# A helical minibinder against a Fibrella Uma2 family endonuclease

The starting design was a 70-residue minibinder that laid two helices against a Uma2 family endonuclease from Fibrella.

Target sequence: METAVEQRVYTVEEYLTFEETAELRHEFVDGHLVDMAGESIVANMIALNLAVFFKATLRGQPYITLTHEVKLKVNEKRRYRYPDLMVVPATARRETHMVTEAVLVAEITSESTIETDTHSKLLEYSSLPSVQCYLIIAQTEPLVEAYIRRGDAWEYKPFRAVTDSVTIPALNLTLALTDLYEGIFQ

Starting binder sequence: MSREKRLLERVKKELKDIFHPLFQILAFLRAHEEEFADKEFVEELMEKVEDVLEEIIDLMEAVQEEIRRQ

The predicted pose of the binder on its target:
Amino acid sequence: METAVEQRVYTVEEYLTFEETAELRHEFVDGHLVDMAGESIVANMIALNLAVFFKATLRGQPYITLTHEVKLKVNEKRRYRYPDLMVVPATARRETHMVTEAVLVAEITSESTIETDTHSKLLEYSSLPSVQCYLIIAQTEPLVEAYIRRGDAWEYKPFRAVTDSVTIPALNLTLALTDLYEGIFQ
Amino acid sequence: MSREKRLLERVKKELKDIFHPLFQILAFLRAHEEEFADKEFVEELMEKVEDVLEEIIDLMEAVQEEIRRQ
Repeated sequence: METAVEQRVYTVEEYLTFEETAELRHEFVDGHLVDMAGESIVANMIALNLAVFFKATLRGQPYITLTHEVKLKVNEKRRYRYPDLMVVPATARRETHMVTEAVLVAEITSESTIETDTHSKLLEYSSLPSVQCYLIIAQTEPLVEAYIRRGDAWEYKPFRAVTDSVTIPALNLTLALTDLYEGIFQ
Repeated sequence: MSREKRLLERVKKELKDIFHPLFQILAFLRAHEEEFADKEFVEELMEKVEDVLEEIIDLMEAVQEEIRRQ
């Protein structure tokens, strides 16, 4: 829930300077700082499973896997986000705490803000030409919603069975929901 | 679930169904932007489509807030 967002408006320069020393991370949305919600244990476990999967399957390939501590510049003037997980080309231009591109972005949703948040982030992440895959991962049930760039369009497909697998063409990988949700729903 | 909550859930569903086709239009315009002769027109069209998408998101949020109040 947002209500802690201050009413003042920040410039991007003010935000980036503030964020360098802030004790808590903030996303930047149209001049406003948005507090990051506390992460549940379940969301943390899913993120770890996902990170382990990409680290193992992409070993030796020119990609790095980044978790929620790294900022993504979505729009230089309007939007800076902290995705739960990103896969980024190893050659991508980056700063110490920020990247400007990603091949894959994954978000693990909370119960209270799933639909509106996912649509805003779909619009944002799809605006980055580098982004080929956006995964929306539920923590309350086996559900992965995959948006995959296919030429000049995006293919959407929900995966609702633990026995399902998500094919990620840009990385030439297949993610089994049994691996993603290991230790979660048993 | 109250009847009003069910009606609001239906409105939210219809808003989502409208969102996706417009999103595909924006994606198509972005992918082909350089192929259009009138660059200014295409840039303006993309901006307007994006504005409509943002308004639909705002509407979905307003409906969701009312659902939470039920």

The binder's first helix ran from target Glu115, which paired with binder Lys12 and Lys16, to target Asp152, which met binder Phe28, Ala31 and His32. Midway, binder Phe23 rested against target Leu122, Ser126 and Trp154. The second helix set Leu53, Ile57, Met60 and Glu61 along the target helix bearing Thr116, His119 and Leu123.

Every structure and binding outcome described here was computed, and none was measured. Each variant was compared with the parent sequence, meaning the best design at that point.

## The middle of the first helix and the edge near target Glu115

The variant combining Phe23 to Asp with Ala27 to Gly was predicted to engage the target far less strongly than the parent sequence did. No reliable bound arrangement emerged, and the pair was discarded. Aspartate would put a charge against a largely nonpolar surface, while glycine tends to destabilize helices, so either could have contributed.

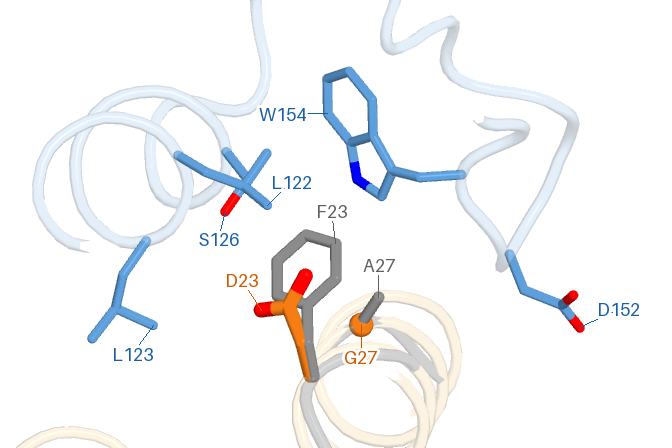
Binder Phe23 to Asp and Ala27 to Gly, laid onto the parent pose near target Leu122, Ser126 and Trp154, with old side chains gray, new ones orange and target residues blue. Each close-up shows one of several predicted models, with close polar atoms joined by dashes; some don't hold up in repeat predictions, and the text doesn't count them.

Gln64 to Ala, in the binder's second helix, produced tighter predicted binding. The glutamine had made no lasting contact, and the alanine only grazed target Glu115. Elsewhere, binder Lys16 moved its salt bridge from target Glu115 to Glu145, while binder Phe19 and His20 gained packing against target Leu122 and Tyr156, respectively. The benefit may therefore have been indirect, perhaps through alanine's preference for helices. This variant became the parent sequence.

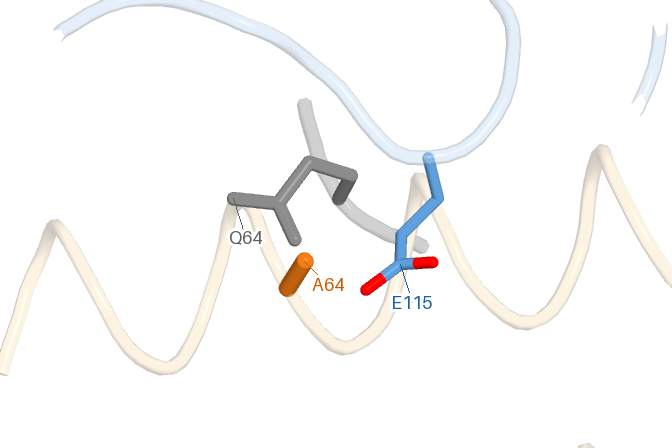
Binder Gln64 to Ala beside target Glu115.

## The target's aromatic strands and neighboring leucines

With His20 to Arg, binding was expected to stay about level. The binder's histidine had lain against target Tyr147 and Tyr156, hydrogen bonding to the former. Arginine packed against and hydrogen bonded to Tyr156 alone. Added packing by binder Phe19 and Phe23 may have offset the loss of the Lys16 salt bridge. Histidine was retained.

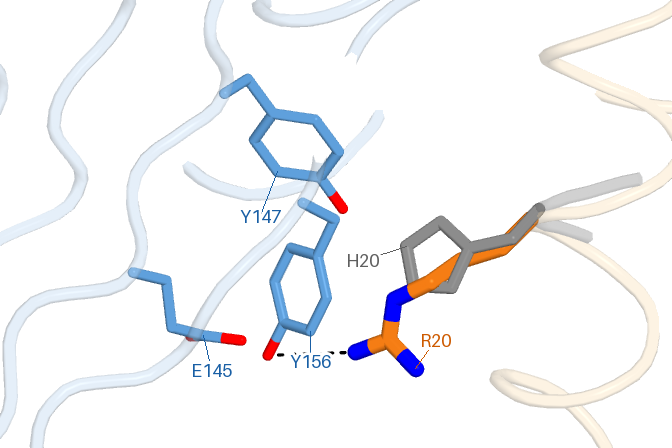
Binder His20 to Arg with target Glu145, Tyr147 and Tyr156.

With Leu53 to Glu, modelled binding held steady. Like the leucine, the binder's glutamate leaned on target Leu123, presumably through its methylene groups. Target Leu123 also gained contact with binder Phe19 and lost it with Ile57. The position apparently did not require a wholly nonpolar side chain, but the mutation was not adopted.

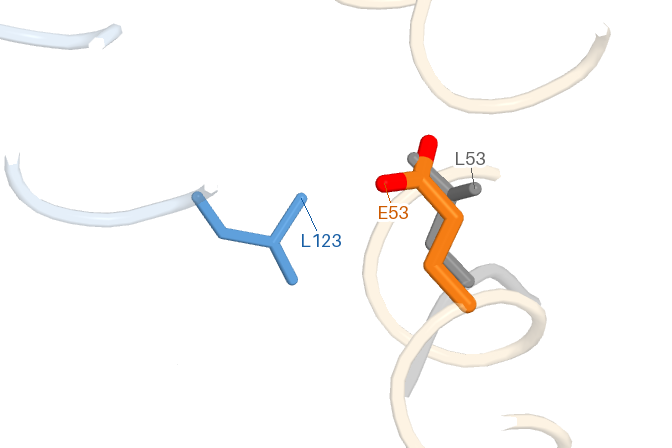
Binder Leu53 to Glu beside target Leu123.

The prediction for Phe23 to Leu was a loss of binding. The binder's leucine still reached target Leu122 and Leu123, but not Ser126 or Trp154, and binder Arg30 lost its hydrogen bonds to target Ser126 and the Leu123 backbone. Hydrophobicity alone seemed insufficient without the reach and flat face of the phenyl ring, and phenylalanine stayed.

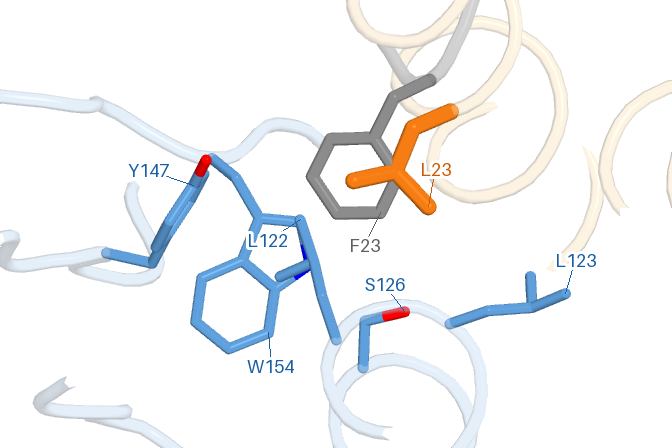
Binder Phe23 to Leu among target Leu122, Leu123, Ser126 and Trp154.

In the variant pairing Phe23 to Tyr with Glu54 to Gln, the computed interaction was greatly weakened. The binder could not be placed with confidence, and neither mutation was kept. Because binder Glu54 had only brushed target Leu123, a poorly accommodated tyrosine hydroxyl was a plausible cause, although the two effects were not separated.

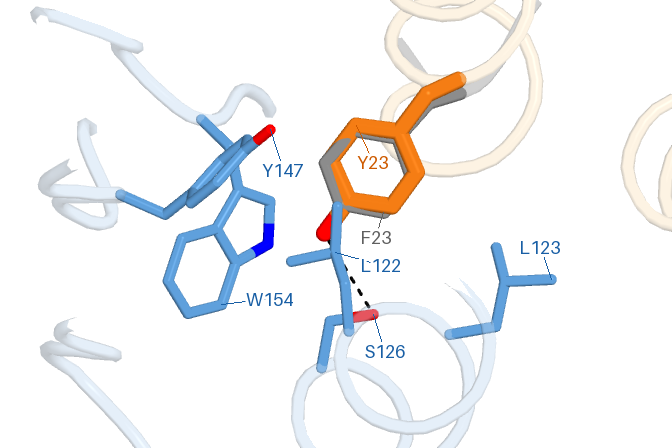
Binder Phe23 to Tyr among target Leu122, Ser126, Tyr147 and Trp154.

## The helical face around target His119

The Ile57 to Gln variant was predicted to engage the target less strongly than the parent sequence. The binder's isoleucine had spanned target Thr116, His119 and Leu123, whereas glutamine met His119 and Ser120. Target Glu115 also lost packing from binder Met60 and a backbone hydrogen bond from binder Glu61. A flexible polar side chain probably fitted this face less well, and it was set aside.

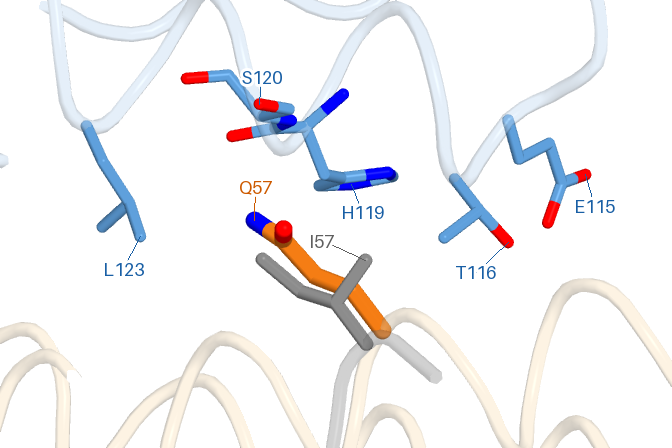
Binder Ile57 to Gln facing target Thr116, His119, Ser120 and Leu123.

Ile57 to Thr together with Ala64 to Asn produced looser predicted binding. The binder's threonine held only target His119, and although the asparagine settled against target Glu115, the bridge from binder Lys16 to target Glu145 disappeared, as did packing between binder His20 and target Tyr156. Either reduced nonpolar surface or asparagine's poor helix propensity might have been responsible. The parent sequence stood.

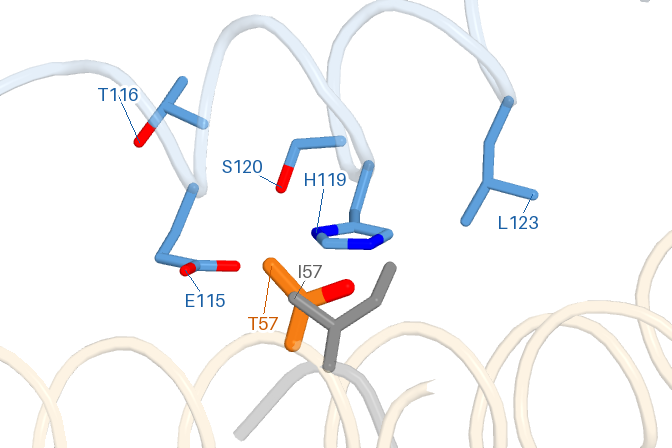
Binder Ile57 to Thr facing target Thr116, His119 and Leu123.

With Phe23 to His and Met60 to Phe, binding was expected to fall sharply. The binder's histidine kept target Leu122 and Trp154 and hydrogen bonded to Ser126, but lost Leu123. The new phenylalanine covered target Glu115 and His119, as methionine had. Binder Arg30 and Glu61 lost hydrogen bonds to the target backbone, yet the contacts did not fully explain so large a decline. Both mutations were dropped.

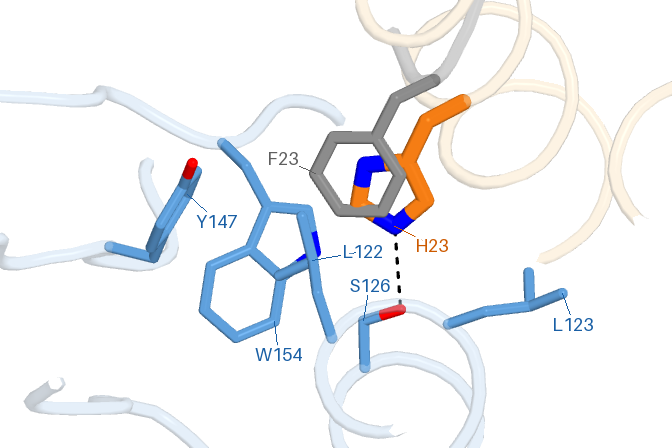
Binder Phe23 to His among target Leu122, Ser126 and Trp154.

## The surface between target Trp154 and Leu123

With Gln24 to Asn and Ala62 to Met, modelled binding improved. The shorter amide at binder position 24 preserved the packing and backbone hydrogen bond with target Trp154 and added contact with Ala153, suggesting a closer fit to the strand. Binder position 62 made no persistent contact before or after, though an indirect contribution could not be excluded. Both mutations entered the parent sequence.

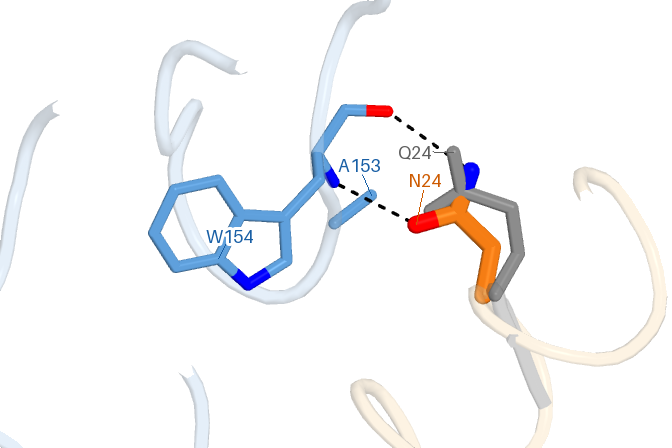
Binder Gln24 to Asn beside target Ala153 and Trp154.

The prediction for Leu53 to Lys was a large loss. The binder's lysine gave up target Leu123, binder Arg30 parted from target Ser126 and Ser127, and binder Phe28 lost its backbone hydrogen bond to target Asp152. Since glutamate had been tolerated here, the sign of the charge may have mattered, possibly through repulsion from target Arg78, which had paired with neighboring binder Glu54 in the starting design. Leucine remained.

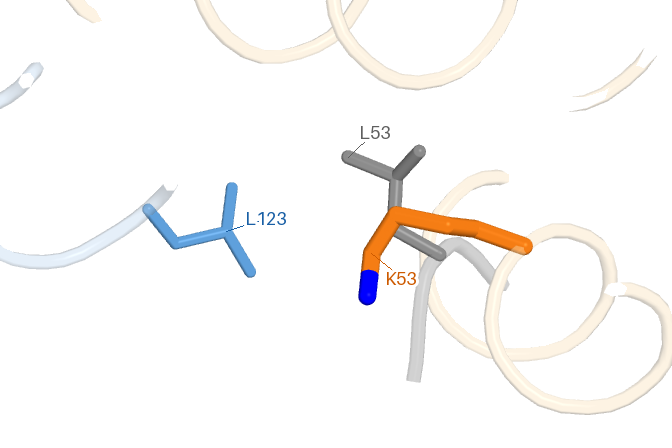
Binder Leu53 to Lys beside target Leu123.

In the Phe23 to Trp variant, the computed interaction was weakened. The binder's larger ring reached target Tyr147 and hydrogen bonded to Ser126, but left Leu123, while binder Arg30 lost its own bond to that serine. The site appeared to favor the shape of phenylalanine over additional bulk, and tryptophan was not kept.

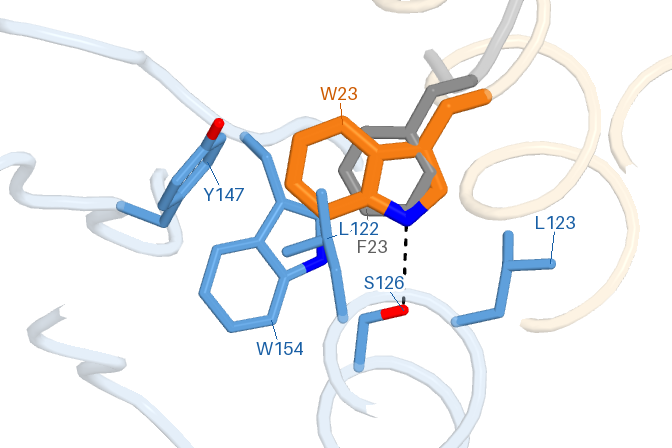
Binder Phe23 to Trp among target Leu123, Ser126, Tyr147 and Trp154.

## The rim at target Thr116

The Glu61 to Lys variant was predicted to engage the target about as strongly as the parent sequence. The binder's glutamate had touched target Ile114 and Glu115 and hydrogen bonded to the latter's backbone, whereas lysine lay against Thr116. This rim seemed indifferent to charge reversal, and the parent sequence was unchanged.

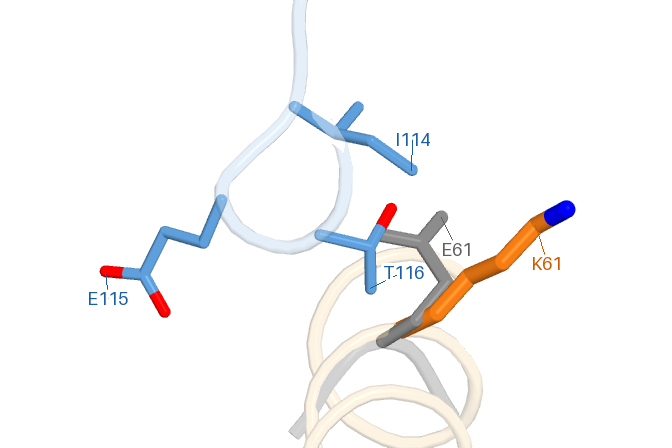
Binder Glu61 to Lys near target Ile114, Glu115 and Thr116.

Asp58 to Gly produced roughly equivalent predicted binding. The binder's aspartate had only skimmed target Thr116, and glycine made no stable contact, so there was probably little to lose. The mutation was not carried forward.

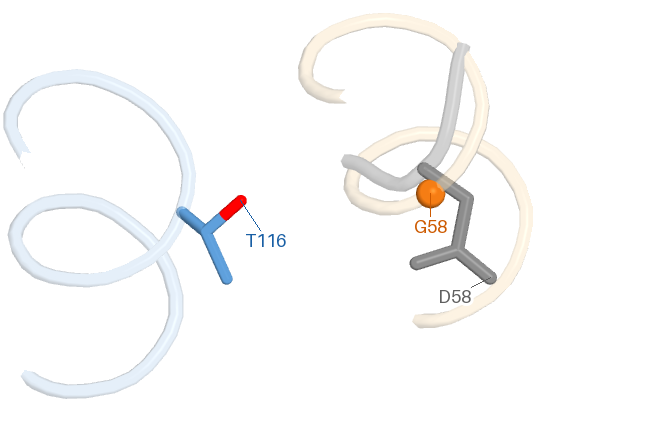
Binder Asp58 to Gly near target Thr116.

With Glu61 to Ala, binding was expected to remain about level. The binder's alanine made only glancing contact with target Glu115 and Thr116. As with lysine, the result suggested that glutamate's hydrogen bond to the target backbone was dispensable, although glutamate stayed in the parent sequence.

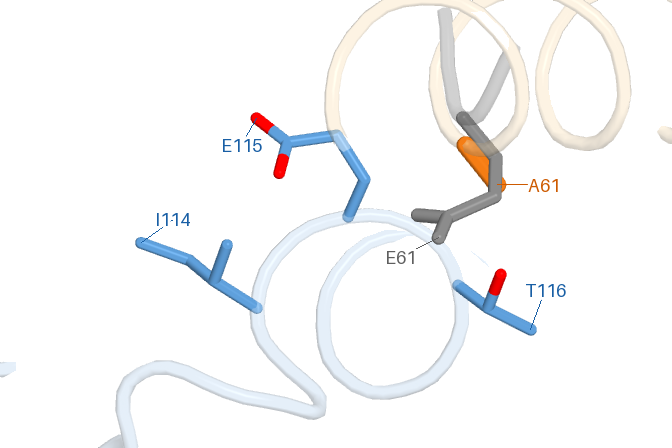
Binder Glu61 to Ala near target Ile114, Glu115 and Thr116.

## The target's Asp152 loop and helical face

With Ala27 to Met and Phe28 to Met, modelled binding weakened. Binder Met27 pressed against target Ser126 and Trp154, where alanine had scarcely met the surface, and binder Arg30 lost its hydrogen bond to that serine. Binder Met28 kept the backbone hydrogen bond to target Asp152 but not the ring's packing. Crowding at one position or lost cover at the other could have explained the result, and neither mutation was adopted.

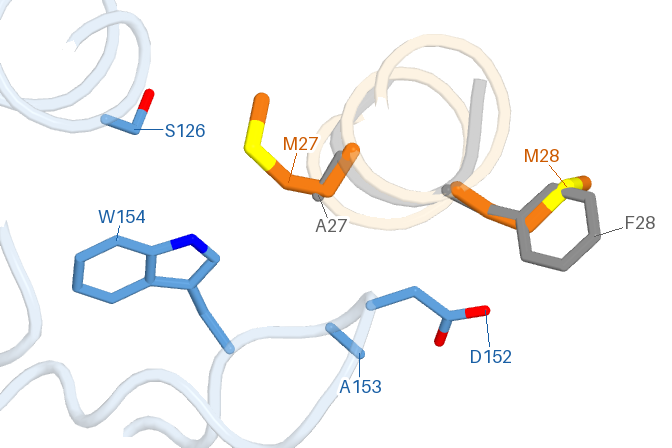
Binder Ala27 to Met and Phe28 to Met near target Ser126, Asp152 and Trp154.

The prediction for Leu53 to Ile with Ile57 to Val was essentially no change. Binder position 53 still met target Leu123, position 57 still met target Thr116 and His119, and binder Phe23 gained contact with target Tyr147. These branched nonpolar residues appeared to substitute adequately, but the parent sequence was retained.

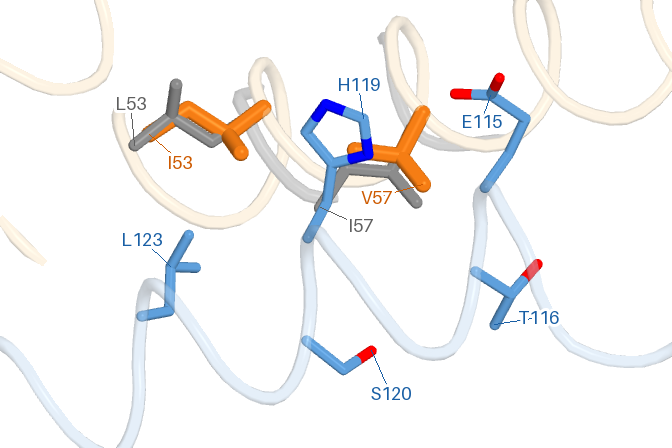
Binder Leu53 to Ile and Ile57 to Val facing target Thr116, His119 and Leu123.

## The interface as a whole

The best design carried Gln24 to Asn, Ala62 to Met and Gln64 to Ala. It was predicted to bind far better than the starting design, with a confidently modelled interface.

Final binder sequence: MSREKRLLERVKKELKDIFHPLFNILAFLRAHEEEFADKEFVEELMEKVEDVLEEIIDLMEMVAEEIRRQ

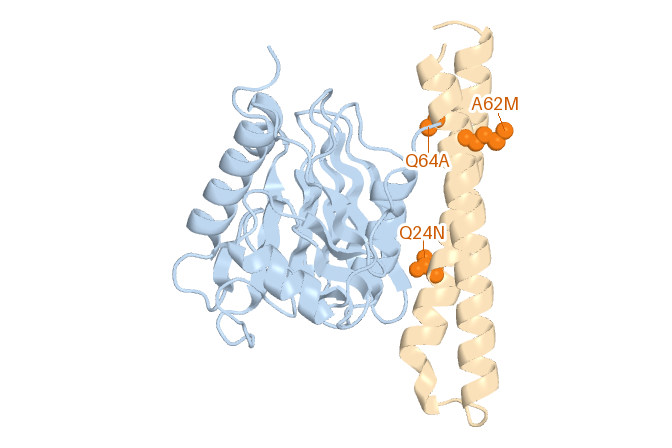
The final complex, with the target pale blue, the binder pale orange and side chains that differ from the start shown as orange spheres.

The predictions favored phenylalanine at binder position 23, seated against target Leu122, Leu123, Ser126 and Trp154. Around it, they favored a branched nonpolar residue at binder position 57, an amide at 24 bonded to the target strand, and alanine at 64. Asn24 was supported only together with Met62, and small Ala27 and aromatic Phe28 only as a pair. Binder Lys16 bridged to target Glu145 and binder Arg30 bonded to target Ser126, though neither was mutated directly. Binder positions 20, 58 and 61 tolerated the substitutions tried, and position 53 accepted leucine, isoleucine or glutamate. The predictions argued against lysine at 53, polar residues at 57 and every tested variant that replaced Phe23.